An aspartate sat amid the hydrophobic helical side chains of this site on an acyl carrier protein from an unclassified Pseudomonas, with a nanobody's CDR2 loop hydrogen-bonded to it. All structures and binding outcomes described here were computed, and none was measured.

The target sequence was: MDREGVTQRVLDALGIILVDKSHIRDNATFAEMLLDDDDVQMLLERLEETFGCQFPQRVRESARKRPDRVSVPVIVDLIMLMGRDLPGRRLRR

The starting nanobody, numbered sequentially along its chain, was: EVQLQASGGGLVQPGGSLRLSCAASGIPVSTVFTSWYRQAPGKQREVVATITIFGFALYQDSVEGRFTISRDMAKNTVYLQMNSLKPEDTAVYFCNAIDFDRGDREYWGQGTQVTVSS

This is the structural model for those sequences.
Amino acid sequence: MDREGVTQRVLDALGIILVDKSHIRDNATFAEMLLDDDDVQMLLERLEETFGCQFPQRVRESARKRPDRVSVPVIVDLIMLMGRDLPGRRLRR
Amino acid sequence: EVQLQASGGGLVQPGGSLRLSCAASGIPVSTVFTSWYRQAPGKQREVVATITIFGFALYQDSVEGRFTISRDMAKNTVYLQMNSLKPEDTAVYFCNAIDFDRGDREYWGQGTQVTVSS
């Protein structure tokens, strides 16, 4: 699945989770979309189920501390990275 | 032509520091995922750190808190700052770039030896 397809799945998940959908865009930060801690947890859990992956704990911590630095493209980056068969082990935490 | 040039390895005592550099040419580092891998004798090559296109850094558990991956866009270079080095960090280190926008093309640099020894 290419970046455009992954992006649409992330936007779809955000559309399910957020009551106010007016800030959802393919380049939006978590701060701009007003995600609280529960929203972030729900989003990441849904995406883990959708893509069969596990986000490192560092992602959830970063979203909590600096929601202006975590964005739809960052989440798409991580999904694409975790979906590859790379030599060695998947990065954690 | 895309080339990755890794450098900065050497011999260091436990607790020491080294900075590895991966200078890229033929492709902007802002357009690729860049990773540092390492391979110790008799072991499989493993990913140590990755920086994504949008700048998010990930680390192997054993190096988190000690290693930092970063980029200098002006020099088109990715760094691995390695602090508090341990004998188990001894390995050949490689930089790798993946271009997901161009058919998942993968590029490898030559290895640079890091040896942590008393």
């Amino acid at each position: 699945m290419d970046r455009e397809g992954v992006t649409q799945r992330v936007l779809d998940a955000l559309g399910i989770i957020l009551v106010d959908k007016s800030h959802i865009r393919d380049n939006a930060t978590f701060a701009e979309m007003l995600l609280d801690d529960d929203d972030v947890q729900m989003l990441l859990e849904r995406l883990e189920e959708t893509f069969g992956c596990q986000f490192p704990q560092r992602v959830r911590e970063s979203a909590r501390k600096r929601p202006d630095r975590v964005s739809v493209p960052v989440i798409v980056d991580l999904i694409m990275l975790m979906g590859r068969d790379l030599p060695g082990r998947r990065l954690r935490r | 032509e895309v080339q990755l040039q890794a450098s900065g390895g050497g011999l260091v005592q436990p607790g020491g520091s080294l900075r590895l550099s991966c200078a890229a040419s033929g492709i902007p580092v802002s357009t690729v995922f860049t990773s540092w891998y390492r391979q110790a004798p008799g072991k499989q090559r493993e990913v140590v750190a990755t920086i994504t296109i949008f700048g998010f850094a990930l680390y192997q558990d054993s190096v988190e808190g000690r290693f930092t991956i970063s980029r200098d866009m002006a020099k088109n270079t990715v760094y691995l700052q390695m602090n508090s080095l341990k004998p188990e960090d001894t390995a050949v280190y490689f930089c790798n770039a993946i271009d997901f926008d161009r058919g998942d093309r993968e590029y490898w640099g030559q290895g640079t030896q890091v040896t942590v020894s008393s």

That aspartate, target D77, accepted hydrogen bonds from binder T52 and the backbone of I53 and F54. Binder F56 lay against target V59, V74 and L78, while D104 and E106 of CDR3 paired with target R84. Each trial was built on, and compared with, the best design so far, called the template.

The takeaway for the first trial, T50F with A57S in CDR2, was that predicted binding deteriorated sharply. T50 had rested on target L81, and the A57 backbone had hydrogen-bonded to target R58. The variant could not be placed reliably, so crowding by the new ring was only a guess.

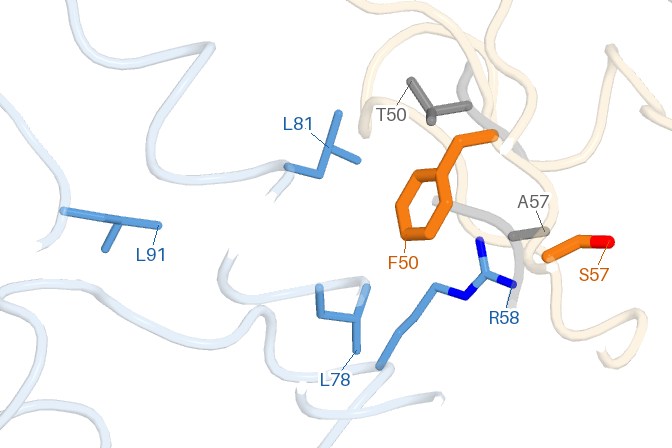
T50F and A57S near target R58 and L81, with old side chains gray, new ones orange and target residues blue. Here and below, any dashes link polar atoms that lie close in one sampled model; a bond that most other predictions lack is treated as absent in the text.

F33Y in CDR1, F56Y in CDR2 and D104P in CDR3, compared with the template, were predicted to reduce affinity greatly. No dependable complex emerged. Hydroxyls had been added to two packed rings, including F33 against target D77 and L81, and proline removed a charge facing target R84. Any of these could have mattered.

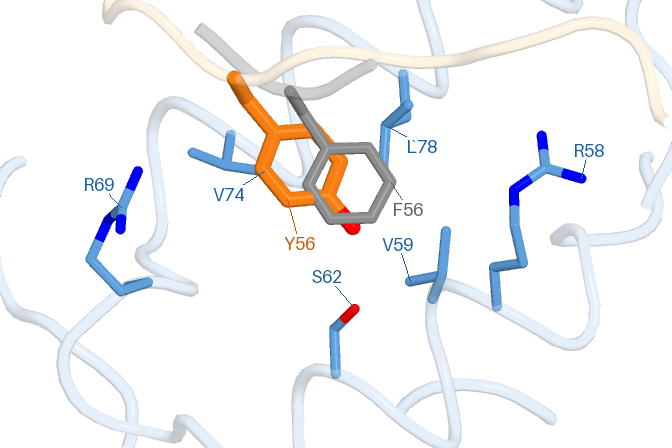
F56Y among target V59, S62, V74 and L78.

Next came I53V, F54V and L58R in CDR2, which badly hurt modelled binding and left the pose uncertain. F54 had covered target P73 and D77, and L58 had nestled against target P56, L78 and L91. Putting a charge on that greasy surface was a plausible cause, though it was not tested alone.

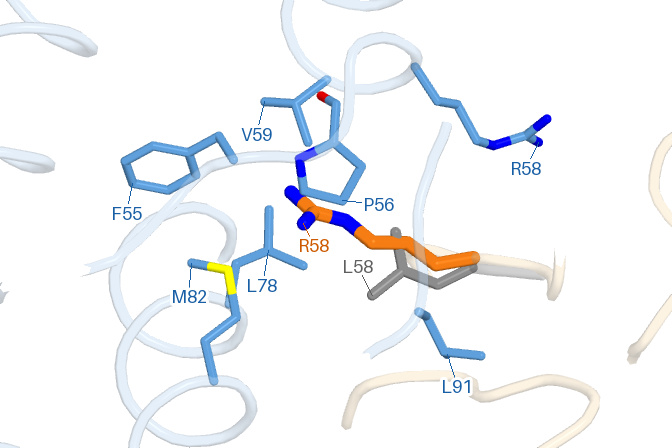
L58R, overlaid on the earlier pose, near target P56, L78 and L91.

For F33Y with D104P, the verdict was a steep fall in predicted binding, again without a trustworthy pose. The pair altered the ring against target D77 and L81 and removed a salt bridge to target R84. In this background that was enough to do the damage without F56Y.

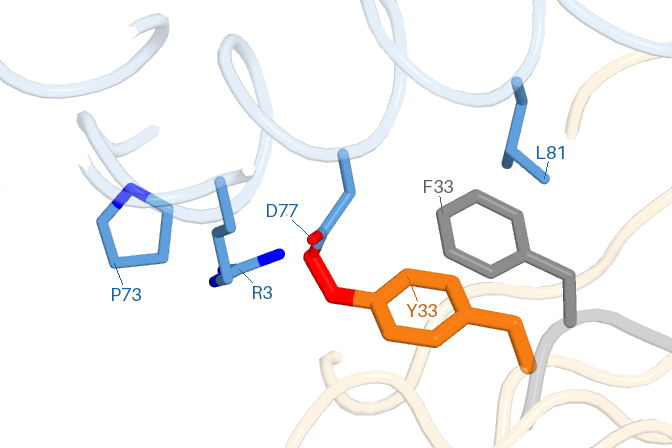
F33Y beside target D77 and L81.

F56Y with F100L was predicted to enhance affinity, and this design became the template. Y56 stayed against target V59, V74 and L78, gave up target R58 and gained a hydrogen bond to target S62. In CDR3, L100 kept the packing on target M80 and R84 and added a backbone hydrogen bond to that arginine. Either new bond may have helped, since both came with little loss of packing.

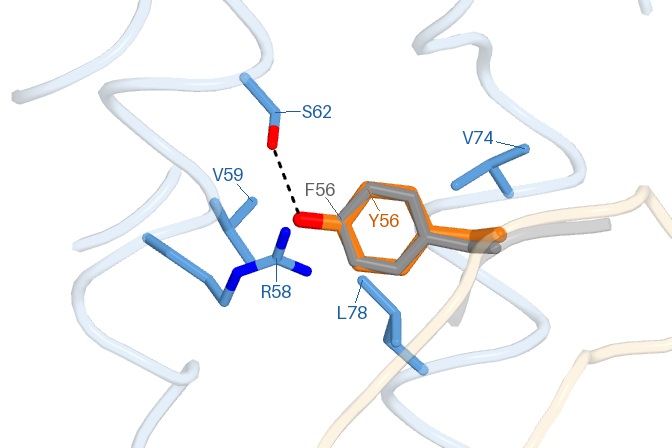
F56Y with target R58, S62, V74 and L78.

Then came F33L, I53R and F54A, which severely weakened computed binding. The rings of F33 and F54 had flanked target D77, with F54 also reaching target R3, P73 and V74. Losing both while adding a charge may have undone that patch, but there was no convincing complex to inspect.

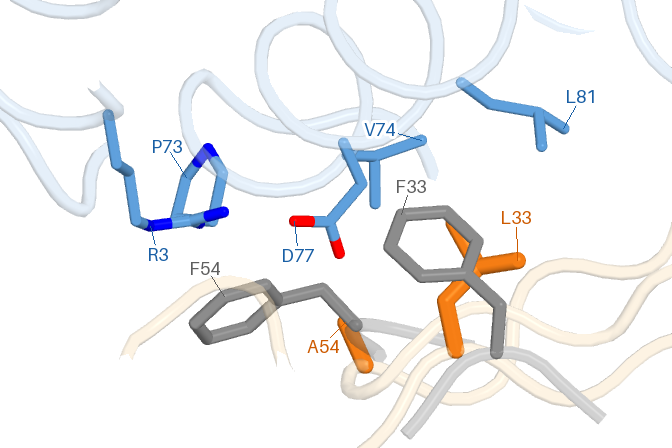
F54A and F33L around target P73, V74, D77 and L81.

The upshot of F33I, Y56F and D104E was much poorer predicted binding. I33 reached target L81 but no longer D77, F56 lacked the hydroxyl for target S62, and E104 lost the salt bridge to target R84. The nanobody shifted, bringing framework V47 onto target D85, L86 and P87 while L58 left target L78, which suggested a general loss of fit.

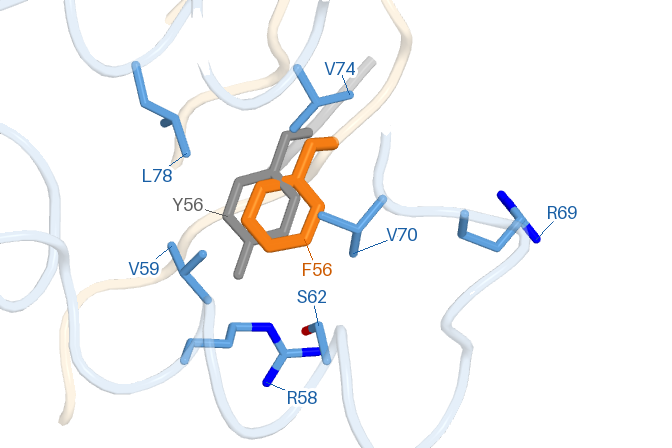
Y56F near target V59, S62, V70 and V74.

Relative to the template, F54S with the CDR3 substitutions I98L and D104E was expected to lower affinity. S54 traded packing on target D77 for another hydrogen bond, and binder Y56 lost its packing against target S62. L98 still met target L86, and this time E104 held the bridge to target R84. Looser CDR2 packing was one possible explanation.

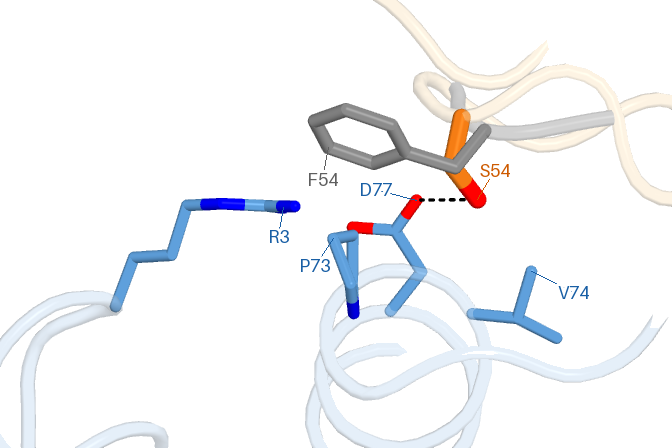
F54S beside target P73, V74 and D77.

The next trial combined T34L, A57P and D101G, one in each CDR, and it hurt predicted binding. Positions 34 and 57 had no persistent target contact before or after, and glycine lost only a glancing approach to target R3 and M80. The contacts did not explain the result.

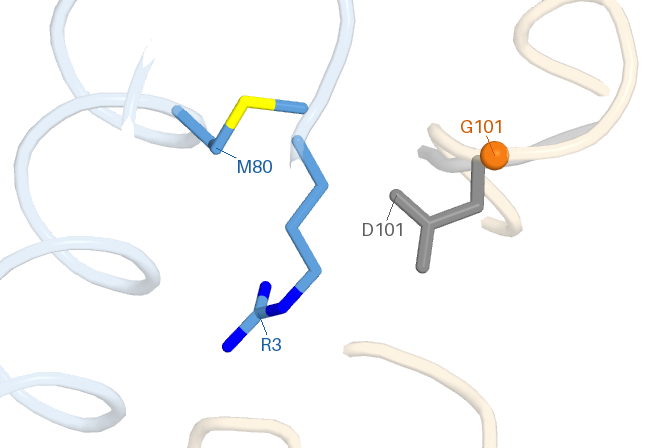
D101G near target R3 and M80.

With F33Y, T34M and I53P, predicted binding improved greatly, and all three entered the template. Y33 kept its packing on target D77 and L81 and added a hydrogen bond to the D77 backbone. P53, lacking an amide hydrogen, exchanged its backbone bond to D77 for packing, while M34 stayed out of the interface. Proline may have steadied CDR2. Since F33Y had earlier fared poorly alongside D104P, its value seemed to depend on context.

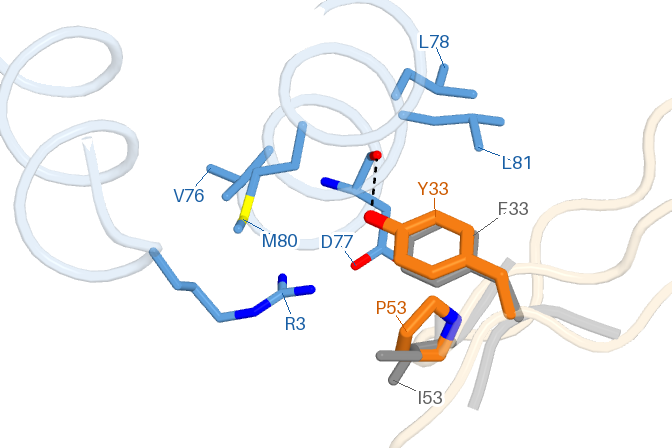
F33Y and I53P around target D77, M80 and L81.

Y33S, Y56R and Y59F, set against this new template, were predicted to cut affinity drastically, and no reliable pose was found. Y59 in CDR2 had merely grazed target R58. The likelier losses were the other tyrosines, which had combined ring packing with hydrogen bonds to target D77 and S62.

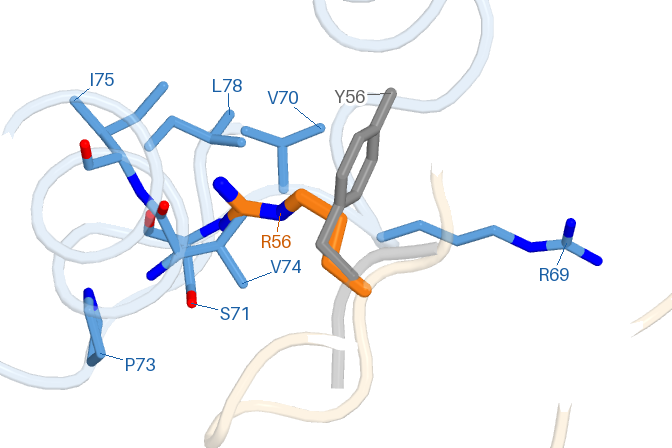
Y56R, overlaid on the earlier pose, near target V70, V74 and L78.

Y56H and A57G followed, and they greatly impaired modelled binding, leaving the complex unresolved. Histidine, smaller and more polar, may have been unable to cover target V74 and L78 while reaching S62 as tyrosine had. A57 had made no lasting contact, but glycine there could have loosened the backbone.

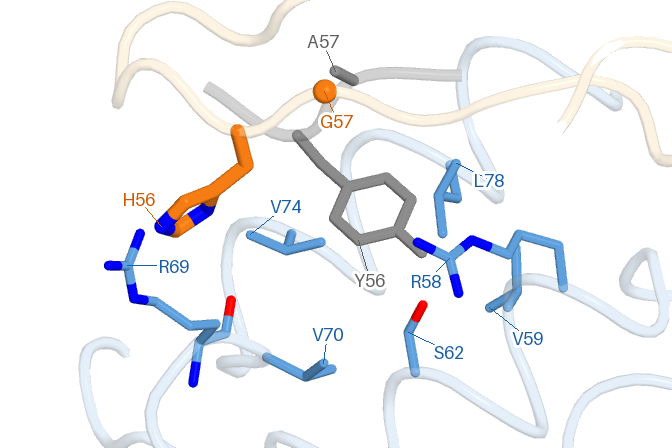
Y56H and A57G near target S62, V74 and L78.

The result for G55R with Y59N, both in CDR2, was that predicted binding deteriorated. Before and after, these positions only brushed target D77 and R58, respectively. Farther away, binder L100 lost its backbone hydrogen bond to target R84, but the local contacts offered no clear cause.

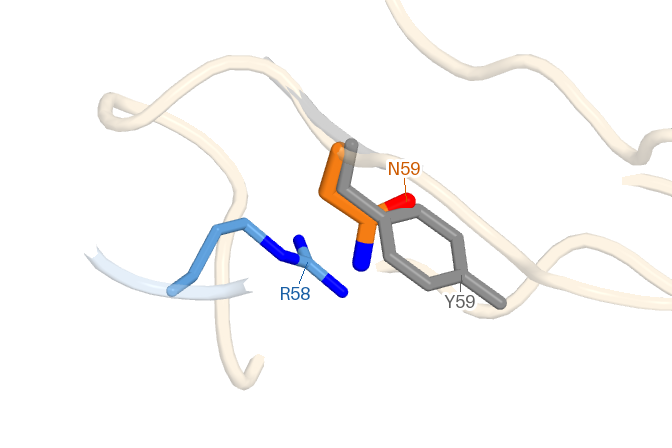
Y59N beside target R58.

T50N, L100Q and E106R were computed to bring affinity far below the template's. N50 met target L81 in place of a hydrogen bond to target R89, and Q100 kept target M80 but lost R84. R106 formed a salt bridge with target D85, and the pose moved, breaking the bridge between binder D101 and target R3. New charge pairs apparently could not compensate for disturbing CDR3.

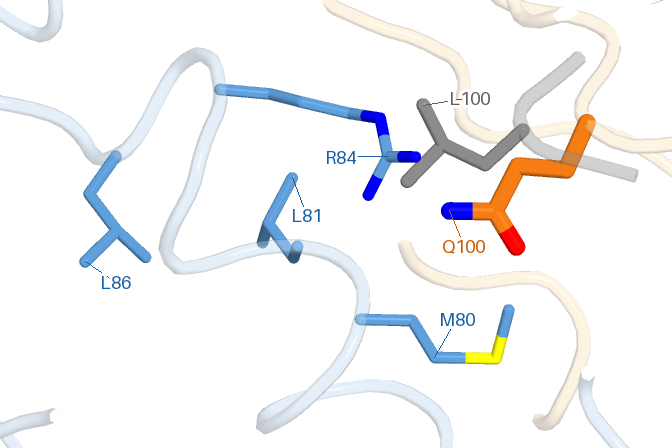
L100Q among target M80, L81, R84 and L86.

After that came P53Y, A57G and I98L, which were very damaging to predicted binding. P53 had leaned on target D77 and I98 on target L86, but their replacements could not be located with confidence. Removing a proline while adding a glycine might have made CDR2 too flexible.

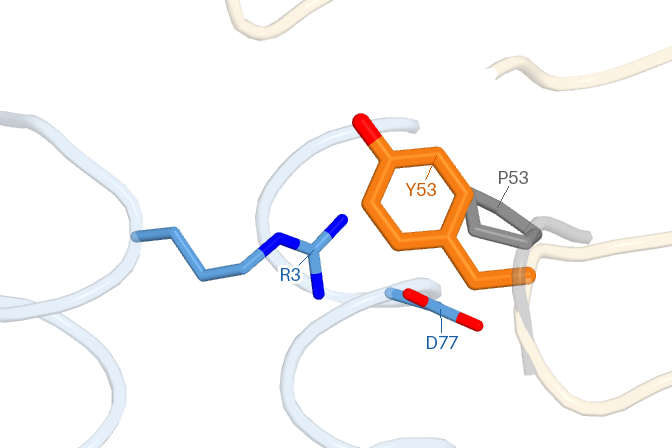
P53Y, overlaid on the earlier pose, near target R3 and D77.

The takeaway for T52V, F54A and D104P was that predicted binding improved, so they were carried forward. V52 kept its packing on target D77 without threonine's hydrogen bond. A54 no longer packed on D77 but retained its backbone bond there and still touched target P73 and V74. Target R84 lost both the salt bridge from position 104 and the backbone bond from L100. Such losses did not explain the gain, which perhaps came from loop shape.

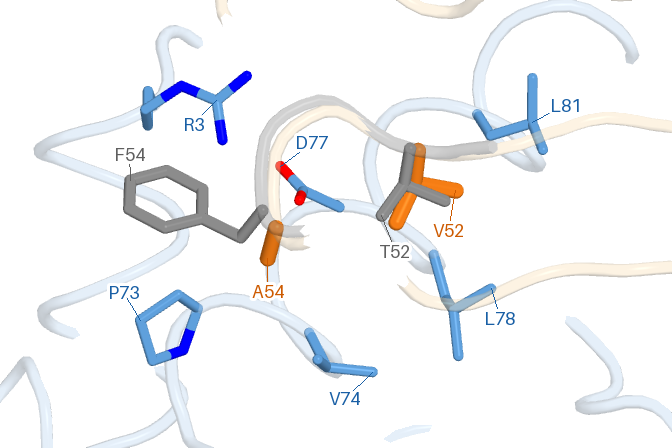
F54A and T52V beside target P73, V74 and D77.

P53Y, A54R and Y59W, compared with the updated template, were predicted to reduce affinity steeply. Yet Y53 gained packing on target R3 and a backbone bond to target D77, and W59 engaged target R58. R54 lost touch with target V74. Giving up proline's rigidity, or adding positive charge near target R3, may have outweighed the new contacts.

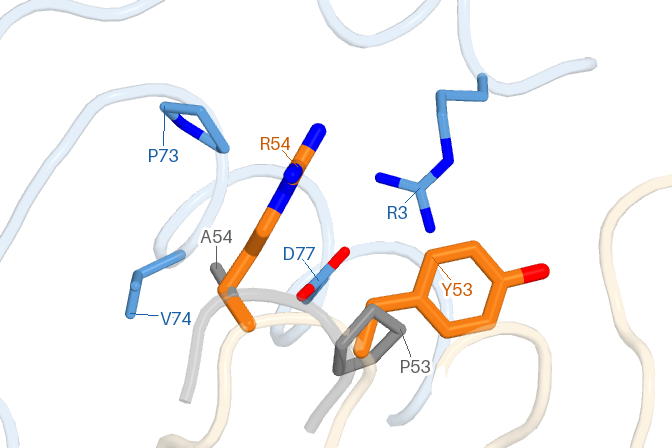
A54R and P53Y near target R3, P73, V74 and D77.

Another trial brought in L58F, L100Y and D101G, which hurt modelled binding severely. The rings met the same partners as the leucines had, target L78 for position 58 and target M80 and R84 for position 100. G101 lost the salt bridge to target R3, although binder Y33 gained a hydrogen bond to target D77. The missing charge and the added bulk were both reasonable suspects.

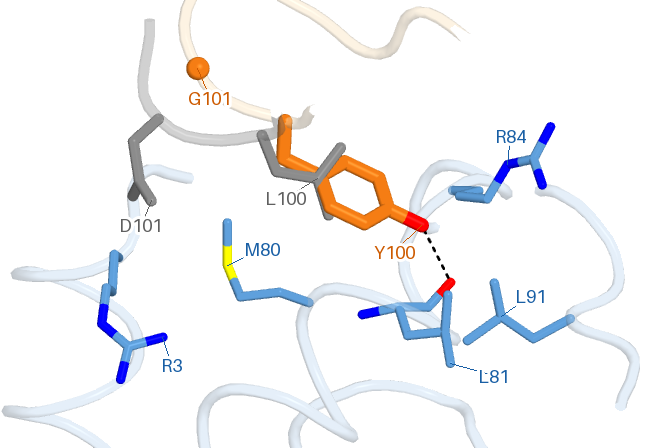
L100Y and D101G near target R3, M80 and R84.

The best design overall carried F33Y, T34M, T52V, I53P, F54A, F56Y, F100L and D104P. It was predicted to bind far better than the starting nanobody, with a confidently modelled interface.

Its sequence was: EVQLQASGGGLVQPGGSLRLSCAASGIPVSTVYMSWYRQAPGKQREVVATIVPAGYALYQDSVEGRFTISRDMAKNTVYLQMNSLKPEDTAVYFCNAIDLDRGPREYWGQGTQVTVSS

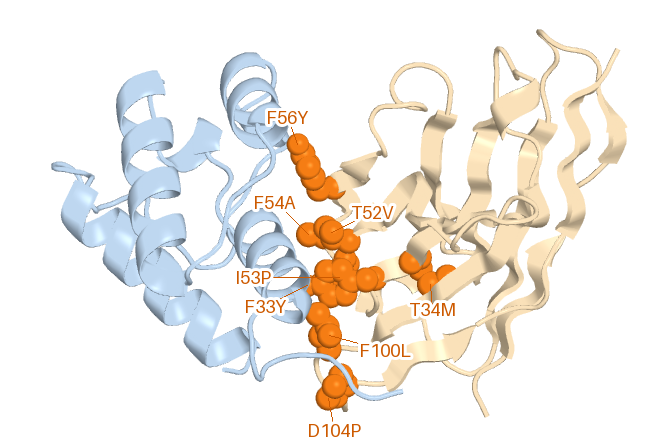
The whole final complex, with the target pale blue, the binder pale orange and side chains that differ from the start as orange spheres.

For this target, the predictions favored a compact enclosure of its D77. Binder Y33 bonded to the aspartate's backbone and covered target L81, V52 and P53 supplied nonpolar packing, and position 54 bonded through its own backbone, so alanine sufficed in that setting. On the hydrophobic patch of target V59, V74 and L78, they favored tyrosine at 56, with its hydroxyl reaching target S62, and leucine at 58. Another leucine at 100 suited target M80 and R84. Around the edge, binder E64, D101 and E106 supplied acids for target R58, R3 and R84, respectively.

The predictions went against designs that removed the ring at 33, replaced the tyrosine at 56, enlarged position 50, put glycine at 57 or 101, or introduced arginine along CDR2. Because substitutions always came in groups, these were preferences among combinations: F33Y, F54A and D104P all appeared in poor designs as well as the best one. What the models favored overall was a snug, largely nonpolar face, with well-placed tyrosine hydroxyls and an acidic rim facing the target's arginines.